User: The target is a GSU2403 family nucleotidyltransferase fold protein from Alphaproteobacteria.

Target sequence: AARMVAPDPRWFALQKLWMAAKPERAPQKQPKDRKQGIALLDAVWVAMRHYPLDEAFYETLPAALKPHFELWEANKPQRG

Starting nanobody, numbered sequentially: QVKLEESGGGLVQAGRSLRLSCAASEHTFSDYTLGWFRQAPGKERESVAVIAPSSDPTSYADSVKGRFTISRDNAKKTLYLQMNSLKPEDTAVYYCAAKRLFSGRFDSWGQGTQVTVSS

Backbone model:
């Protein structure tokens, strides 16, 4: 196999949003995880266009992550 | 475009609660991402709360977290905003809005309902 590469930032961000929504997550850590996940998705959307955040990517997501993508998509920044 | 109509606004004393409703006319209501927005006089419209089609998760403006709860009833085609512990700074016209996934921005809007919170 090839050398290990950095994790897909789209998956990492969505997992952060999923973790932030868990009932067992400490309340003081939930805002940090949510902010980190949103910030990374925004950065990918604006600056890392070789990682598409489109319908094809969305369709690959497990059911648990799809709602988090949907919420981000509604609030995503403008990109030029 | 989905037609949206807000109700439940009014004059309320600080510390009290209101529940806003938004009725929709569209059979595909469950496919929409929905949100509540507000505009105070002289200010830009701001996002208050957003809810995904699957009803979990939700997002909130920092100023309303812990006090407001967005929810939806897809069978009744109705969006709700439960507003607890109201403050004078919550005074605004409240709008419900809808968008489809990948459609860009919220492009279906209600006419708004006034909420006025007195000290």
């Amino acid at each position: 196999a090839a050398r290990m590469v950095a994790p897909d930032p789209r998956w990492f961000a969505l997992q952060k949003l999923w973790m932030a929504a868990k009932p067992e997550r400490a309340p003081q850590k939930q805002p940090k995880d949510r902010k980190q996940g949103i910030a990374l998705l925004d950065a990918v959307w604006v600056a890392m266009r070789h990682y598409p955040l489109d319908e094809a990517f969305y369709e690959t997501l497990p059911a648990a992550l799809k709602p988090h993508f949907e919420l981000w998509e509604a609030n995503k920044p403008q990109r030029g | 475009q989905v037609k949206l109509e807000e109700s439940g606004g009014g004059l309320v004393q600080a510390g009290r609660s209101l529940r806003l409703s938004c009725a929709a006319s569209e059979h595909t209501f469950s496919d929409y991402t929905l949100g509540w927005f507000r505009q105070a006089p002289g200010k830009e419209r701001e996002s208050v709360a957003v809810i995904a089609p699957s009803s979990d998760p939700t997002s909130y403006a920092d100023s309303v977290k812990g006090r407001f709860t967005i929810s939806r009833d897809n069978a009744k085609k109705t969006l709700y905003l439960q507003m607890n512990s109201l403050k004078p700074e919550d005074t605004a016209v409240y709008y419900c809005a809808a968008k489809r996934l990948f459609s860009g921005r919220f492009d279906s809007w209600g006419q708004g309902t006034q909420v006025t919170v007195s000290s």

Model: The structures here are computed rather than measured, and every effect on binding reflects how a prediction rates the interface.

User: What do A52L, P53L and S54L do in the nanobody's CDR2?

Model: The variant comes out far behind the start in the prediction. Originally P53 rests against target E70, while A52 and S54 skim target P67 and E70. The leucines yield no reliable model of the complex, possibly because they crowd this stretch.

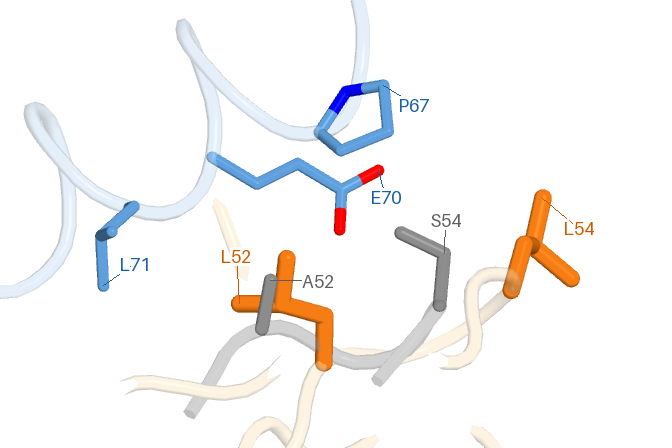
A52L and S54L near target P67, E70 and L71, with old side chains gray, new ones orange and target residues blue. Each close-up shows one of several predicted models, with close polar atoms joined by dashes; a bond that most other predictions lack is treated as absent in the text.

User: What about V50W, P53Y and S59W, also in CDR2?

Model: Computed binding drops sharply. V50 and S59 originally touch target L71, and P53 touches target E70. With three large aromatics, the nanobody cannot be placed confidently, and no single edit can be blamed.

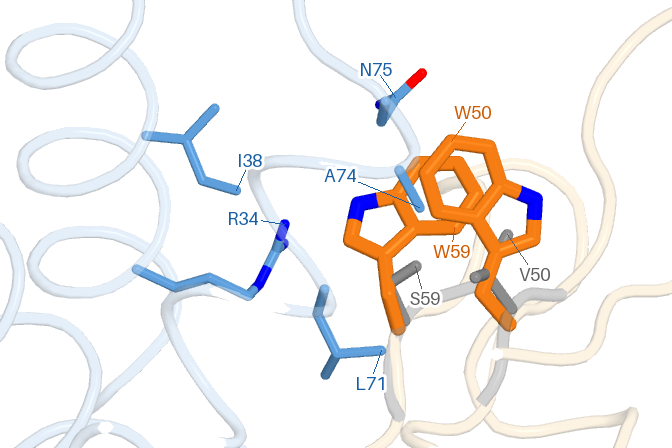
V50W and S59W with target R34, L71, A74 and N75.

User: And S59D with the CDR3 edits L101I and F106R?

Model: It ranks about level with the start. D59 trades target L71 for a salt bridge with target R34, and I101 keeps target Y58, E70 and E73 while adding F69. However, R106 gives up target A74, and binder F102 loses its backbone hydrogen bond to target E73. Gains and losses may cancel.

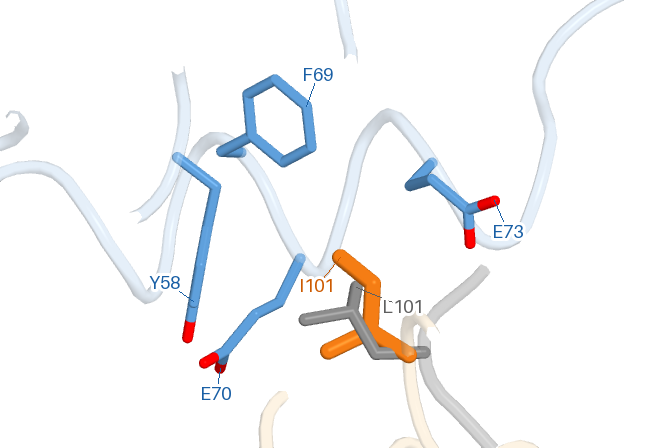
L101I among target Y58, F69, E70 and E73.

User: How does P57A fare alone in CDR2?

Model: It comes out ahead in the prediction and becomes the running best. Proline lies against target P67, H68 and L71, whereas alanine keeps only L71. Elsewhere, binder A52 settles against target E70, and binder D62 pairs with target K35. Removing the rigid ring may let the loop seat better.

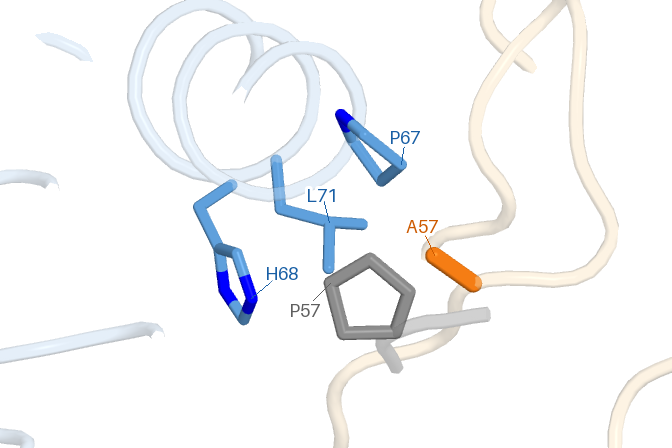
P57A beside target P67, H68 and L71.

User: Keeping P57A, what if we add A52G in CDR2, and S103R and F106N in CDR3?

Model: These are expected to hurt badly. Glycine loses most of alanine's contact with target E70 and L71, and N106 leaves target A74. S103 grazes target E73, but arginine finds no lasting partner. Lost nonpolar contact is a plausible cause.

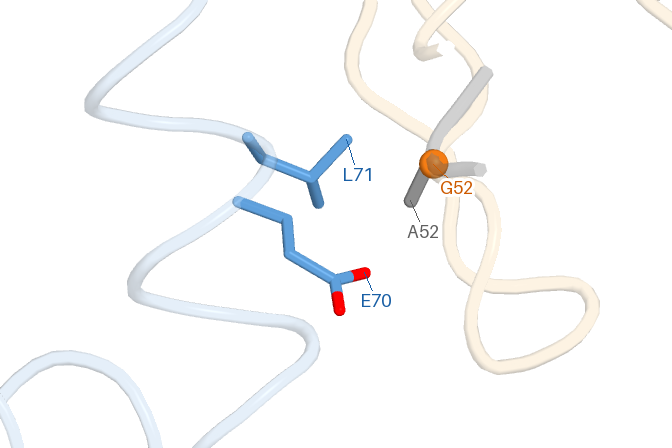
A52G next to target E70 and L71.

User: What about P53F and S59T in CDR2, with F102L in CDR3?

Model: The variant ranks lower than the running best. F53 adds a backbone hydrogen bond to target E70, and T59 moves closer to target L71. L102 retains target D54, E55 and F69 but loses Y58, so giving up that aromatic pairing may outweigh the gains.

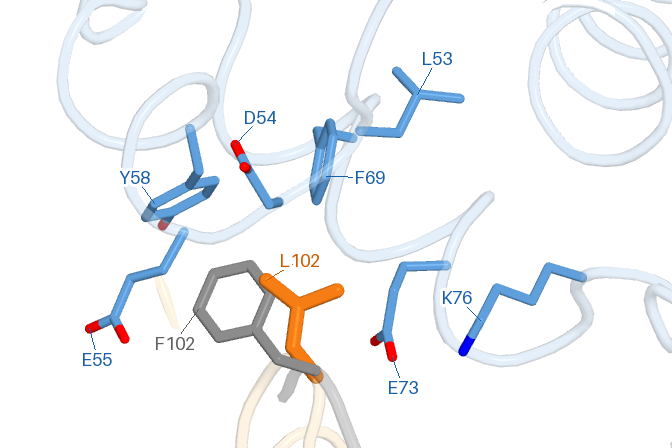
F102L with target D54, E55, Y58, F69 and E73.

User: And T33I in CDR1, P53M in CDR2 and S103A in CDR3?

Model: Computed binding goes up, making this the running best. T33 only brushes target A74, while the larger, nonpolar isoleucine covers both A74 and E70. M53 stays against target E70 and adds a backbone hydrogen bond to it. A103, like serine, hardly reaches target E73. The first two edits look the likelier contributors, though neither is isolated.

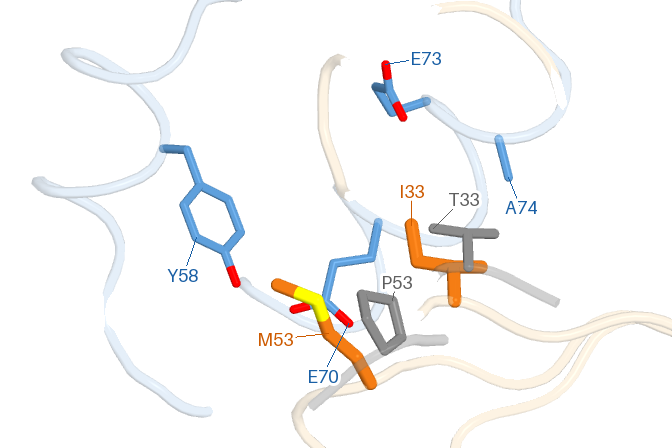
T33I and P53M near target E70, E73 and A74.

User: On that design, what do S54Y, F102Y and F106Y do?

Model: They rank much lower. Y54 reaches target Y58 but loses serine's side-chain hydrogen bond to target E70. Y102 keeps most of phenylalanine's contacts, and Y106 adds a hydrogen bond to the backbone of target A74. Meanwhile, binder V50, A52 and M53 lose packing against target L71, P67 and E70, respectively, suggesting that CDR2 is displaced.

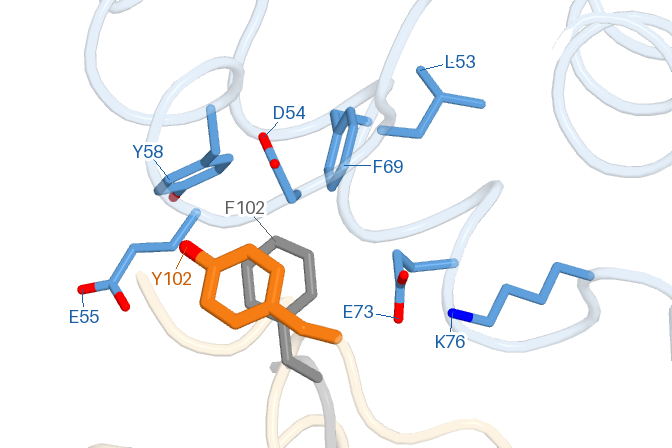
F102Y with target D54, E55, Y58, F69 and E73.

User: What about L101F alone in CDR3?

Model: It falls far behind in the prediction. Both side chains touch target Y58, F69, E70 and E73, so the contacts don't explain it. The larger, flat ring may fit this spot less well than a branched chain.

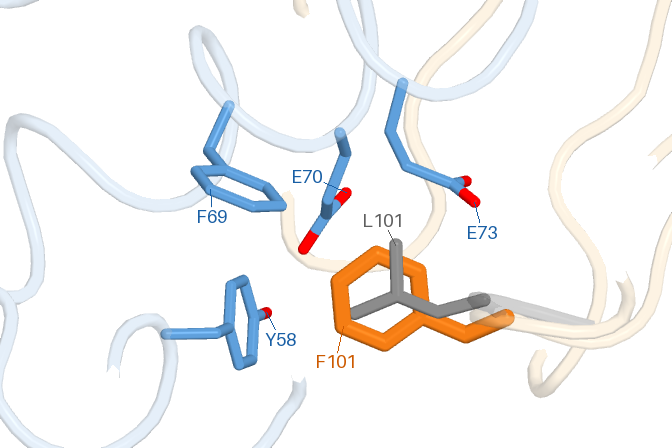
L101F among target Y58, F69, E70 and E73.

User: And S55T in CDR2, with R105K and F106N in CDR3?

Model: Computed binding goes down. T55 keeps serine's contact with target P67, K105 loses a faint touch on target Q78, and N106 leaves target A74. Binder K99 and F102 also lose their salt bridge and hydrogen bond to target E73, which may be the greater cost.

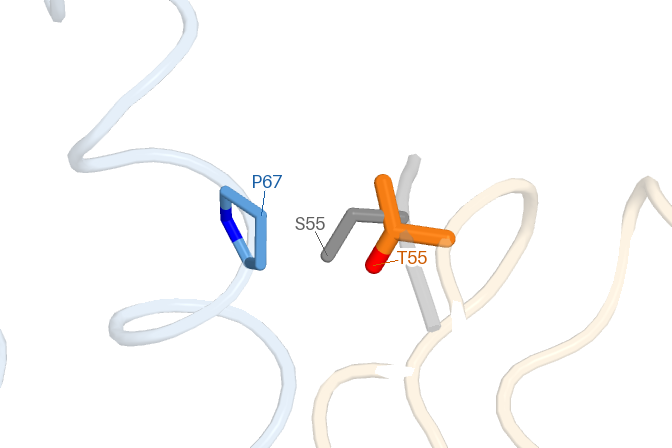
S55T beside target P67.

User: How about S54P, F102H and F106I?

Model: This set is expected to hurt. P54 still touches target E70 but loses serine's hydrogen bonds to it. The smaller, more polar H102 gains a hydrogen bond to target E73 while releasing D54 and F69, and I106 falls short of target A74. The new bond apparently cannot make up for these losses.

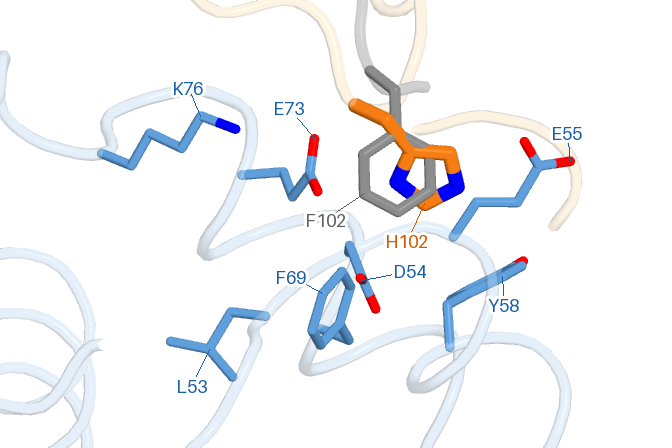
F102H with target D54, E55, Y58, F69 and E73.

User: What do S55G in CDR2, and G104P and R105S in CDR3, do?

Model: The variant ranks higher and takes over as the running best. None of the new residues holds a steady contact: position 55 releases target P67, and the other two start out only marginally involved. Yet binder D56 and A57 now meet target P67, A57 regains target H68, and binder K99 is no longer near the like-charged target K76. Although binder S54 loses its hydrogen bonds to target E70, flexible glycine and rigid proline may improve the loops' shapes.

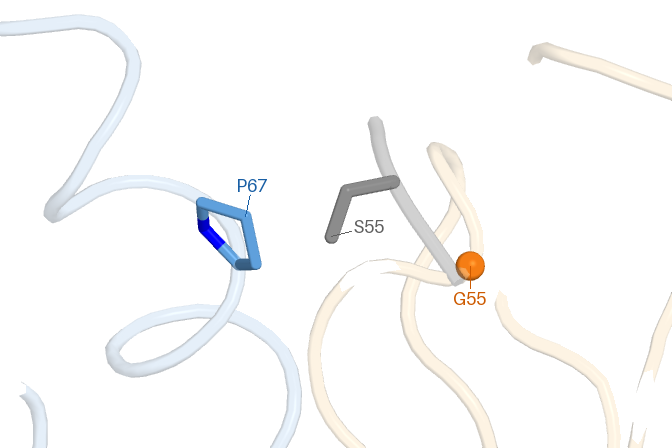
S55G beside target P67.

User: Starting from there, what does S59M do?

Model: Computed binding is essentially unchanged, so S59 stays. Serine sits just within reach of target R34, L71 and N75, while methionine leans on L71. Extra packing here seems to offer little.

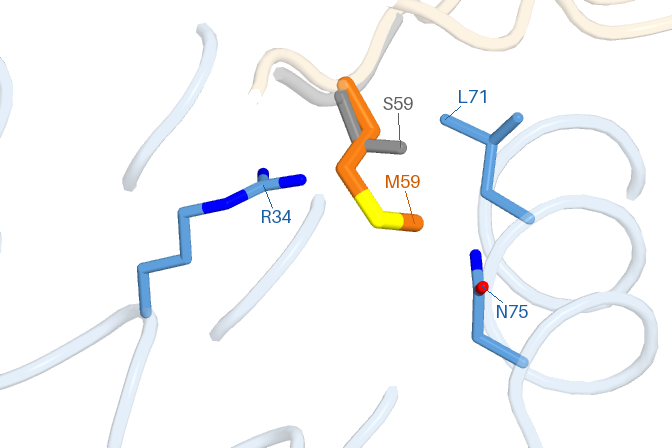
S59M with target R34, L71 and N75.

User: And S59D, L101S and F106S?

Model: They come out behind in the prediction. D59 forms a salt bridge with target R34, but S101 exchanges leucine's packing against target Y58, F69, E70 and E73 for a hydrogen bond to E73. S106 leaves target A74. Small polar residues probably leave too much of this surface uncovered.

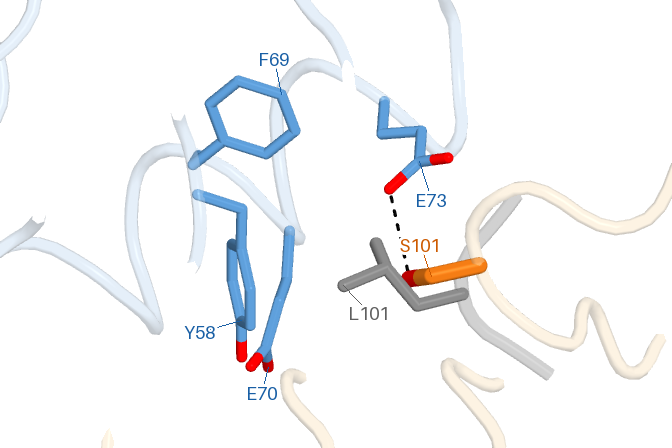
L101S among target Y58, F69, E70 and E73.

User: What about T58S in CDR2, with K99S and L101F in CDR3?

Model: The variant ranks far lower. Binder position 58 remains at the fringe of target L71, while S99 loses lysine's salt bridge to target E73 and its contact with A74. F101 keeps leucine's partners, but binder F102 loses target Y58. Since L101F is costly alone, the salt bridge's share is unclear.

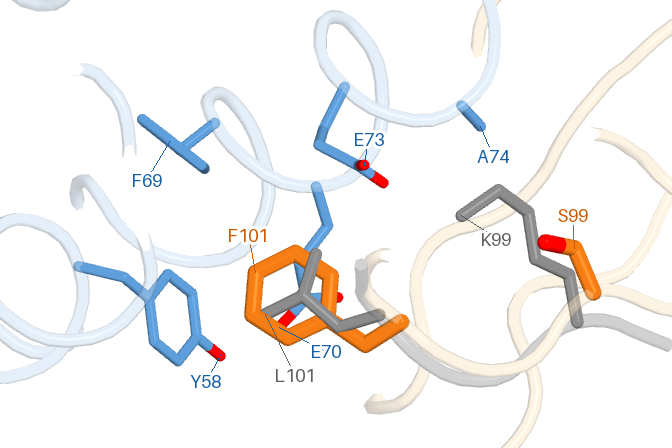
L101F and K99S near target Y58, F69, E70, E73 and A74.

User: And V50I, S54Y and L101F?

Model: Computed binding falls steeply. I50 keeps target L71 and adds A74, and Y54 reaches target A63 and K66, which serine does not. F101 has the same partners as leucine, and binder F102 again loses target Y58, suggesting that the adjacent rings interfere.

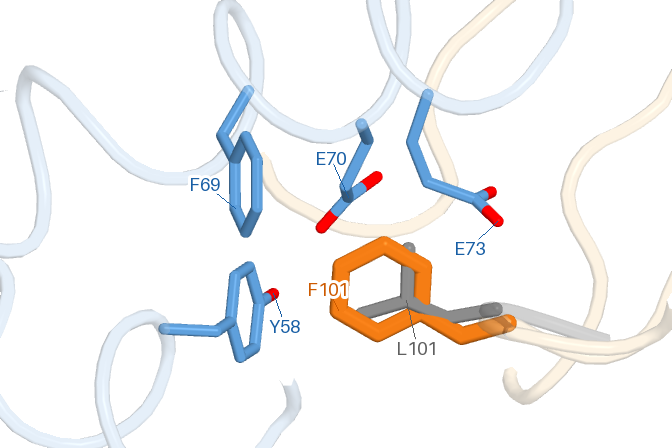
L101F with target Y58, F69, E70 and E73.

User: What does A52F do by itself in CDR2?

Model: It is expected to hurt greatly. Alanine nestles against target P67, E70 and L71, and with phenylalanine no dependable bound arrangement emerges. This single edit suggests room for a methyl group but not a ring.

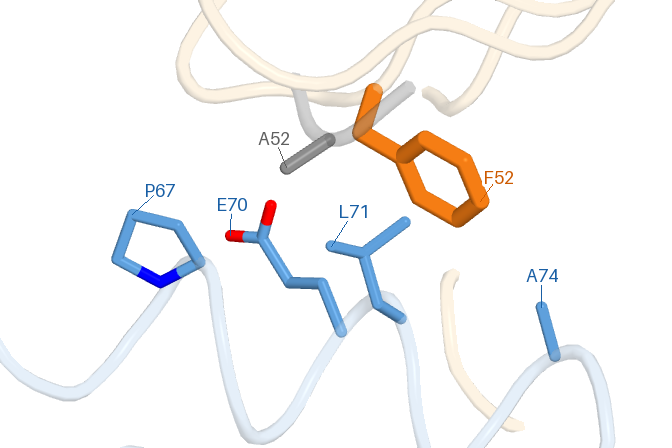
A52F near target P67, E70 and L71.

User: And I51M, A52L and S59T, all in CDR2?

Model: These land far behind in the prediction, without a trustworthy complex. I51 and S59 are peripheral to target L71, while A52 sits right against it. A52L is the likeliest cause, since every enlargement tried there leaves the placement uncertain.

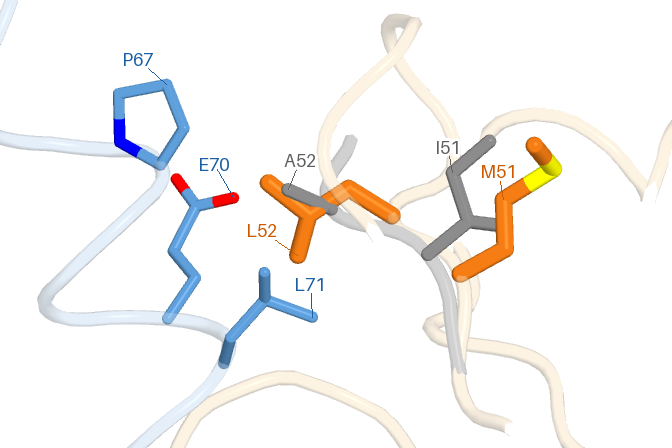
A52L and I51M near target P67, E70 and L71.

User: How do S59L, L101F and F102L fare?

Model: They rank lower than the running best. L59 is as loosely engaged as serine, and F101 retains leucine's partners. L102 keeps target E55 and E73 but loses D54, Y58 and F69. Swapping the two CDR3 side chains apparently fails to reproduce their fit.

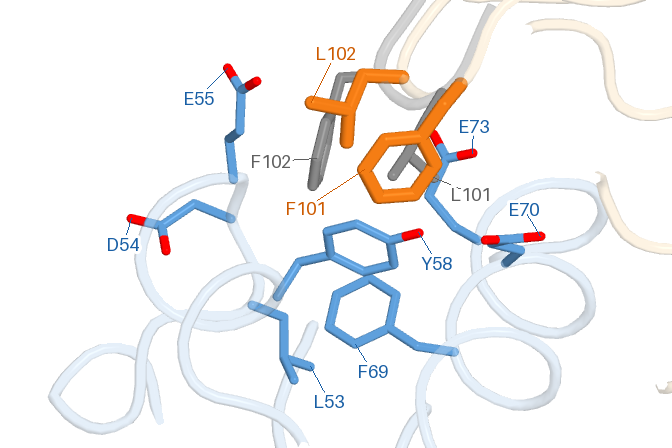
F102L and L101F with target D54, E55, Y58, F69, E70 and E73.

User: Which design is best overall?

Model: The one carrying T33I, P53M, S55G, P57A, S103A, G104P and R105S. It ranks far higher than the start, with a confidently predicted interface.

Final sequence: QVKLEESGGGLVQAGRSLRLSCAASEHTFSDYILGWFRQAPGKERESVAVIAMSGDATSYADSVKGRFTISRDNAKKTLYLQMNSLKPEDTAVYYCAAKRLFAPSFDSWGQGTQVTVSS

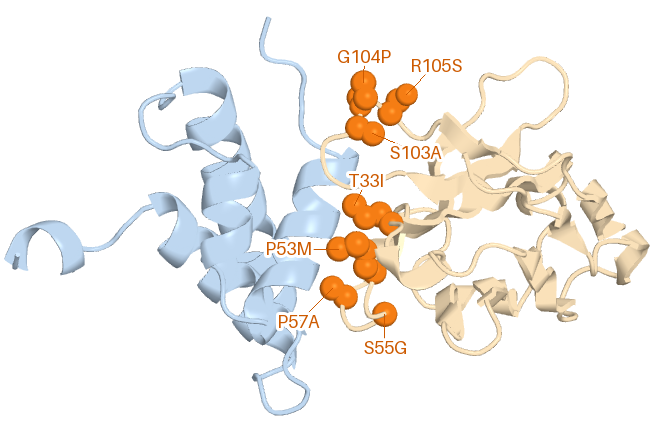
The final complex, with the target pale blue, the binder pale orange and side chains that differ from the start as orange spheres.

User: What does this target want from a binder?

Model: The predictions favor close, largely nonpolar coverage of the target's helical stretch from P67 to A74. In CDR2, that means a small A52 against target P67, E70 and L71, with V50 on target L71, alanine rather than proline at 57, and D56 beside target P67. I33 and M53, introduced together, cover target E70.

In CDR3, they favor a branched aliphatic residue at 101 and phenylalanine at 102, which together engage target Y58, F69 and E73. Binder K99 supplies a positive charge for target E73. Binder F106 covers target A74, although one variant loses that contact with no net cost. G55, P104 and S105 seem to help indirectly, as a group.

The clearest things to avoid are bulk at binder position 52 and phenylalanine at 101. Variants with several bulky CDR2 edits, or with F102 replaced, also rank lower, and added contacts at binder position 59 bring no evident predicted gain.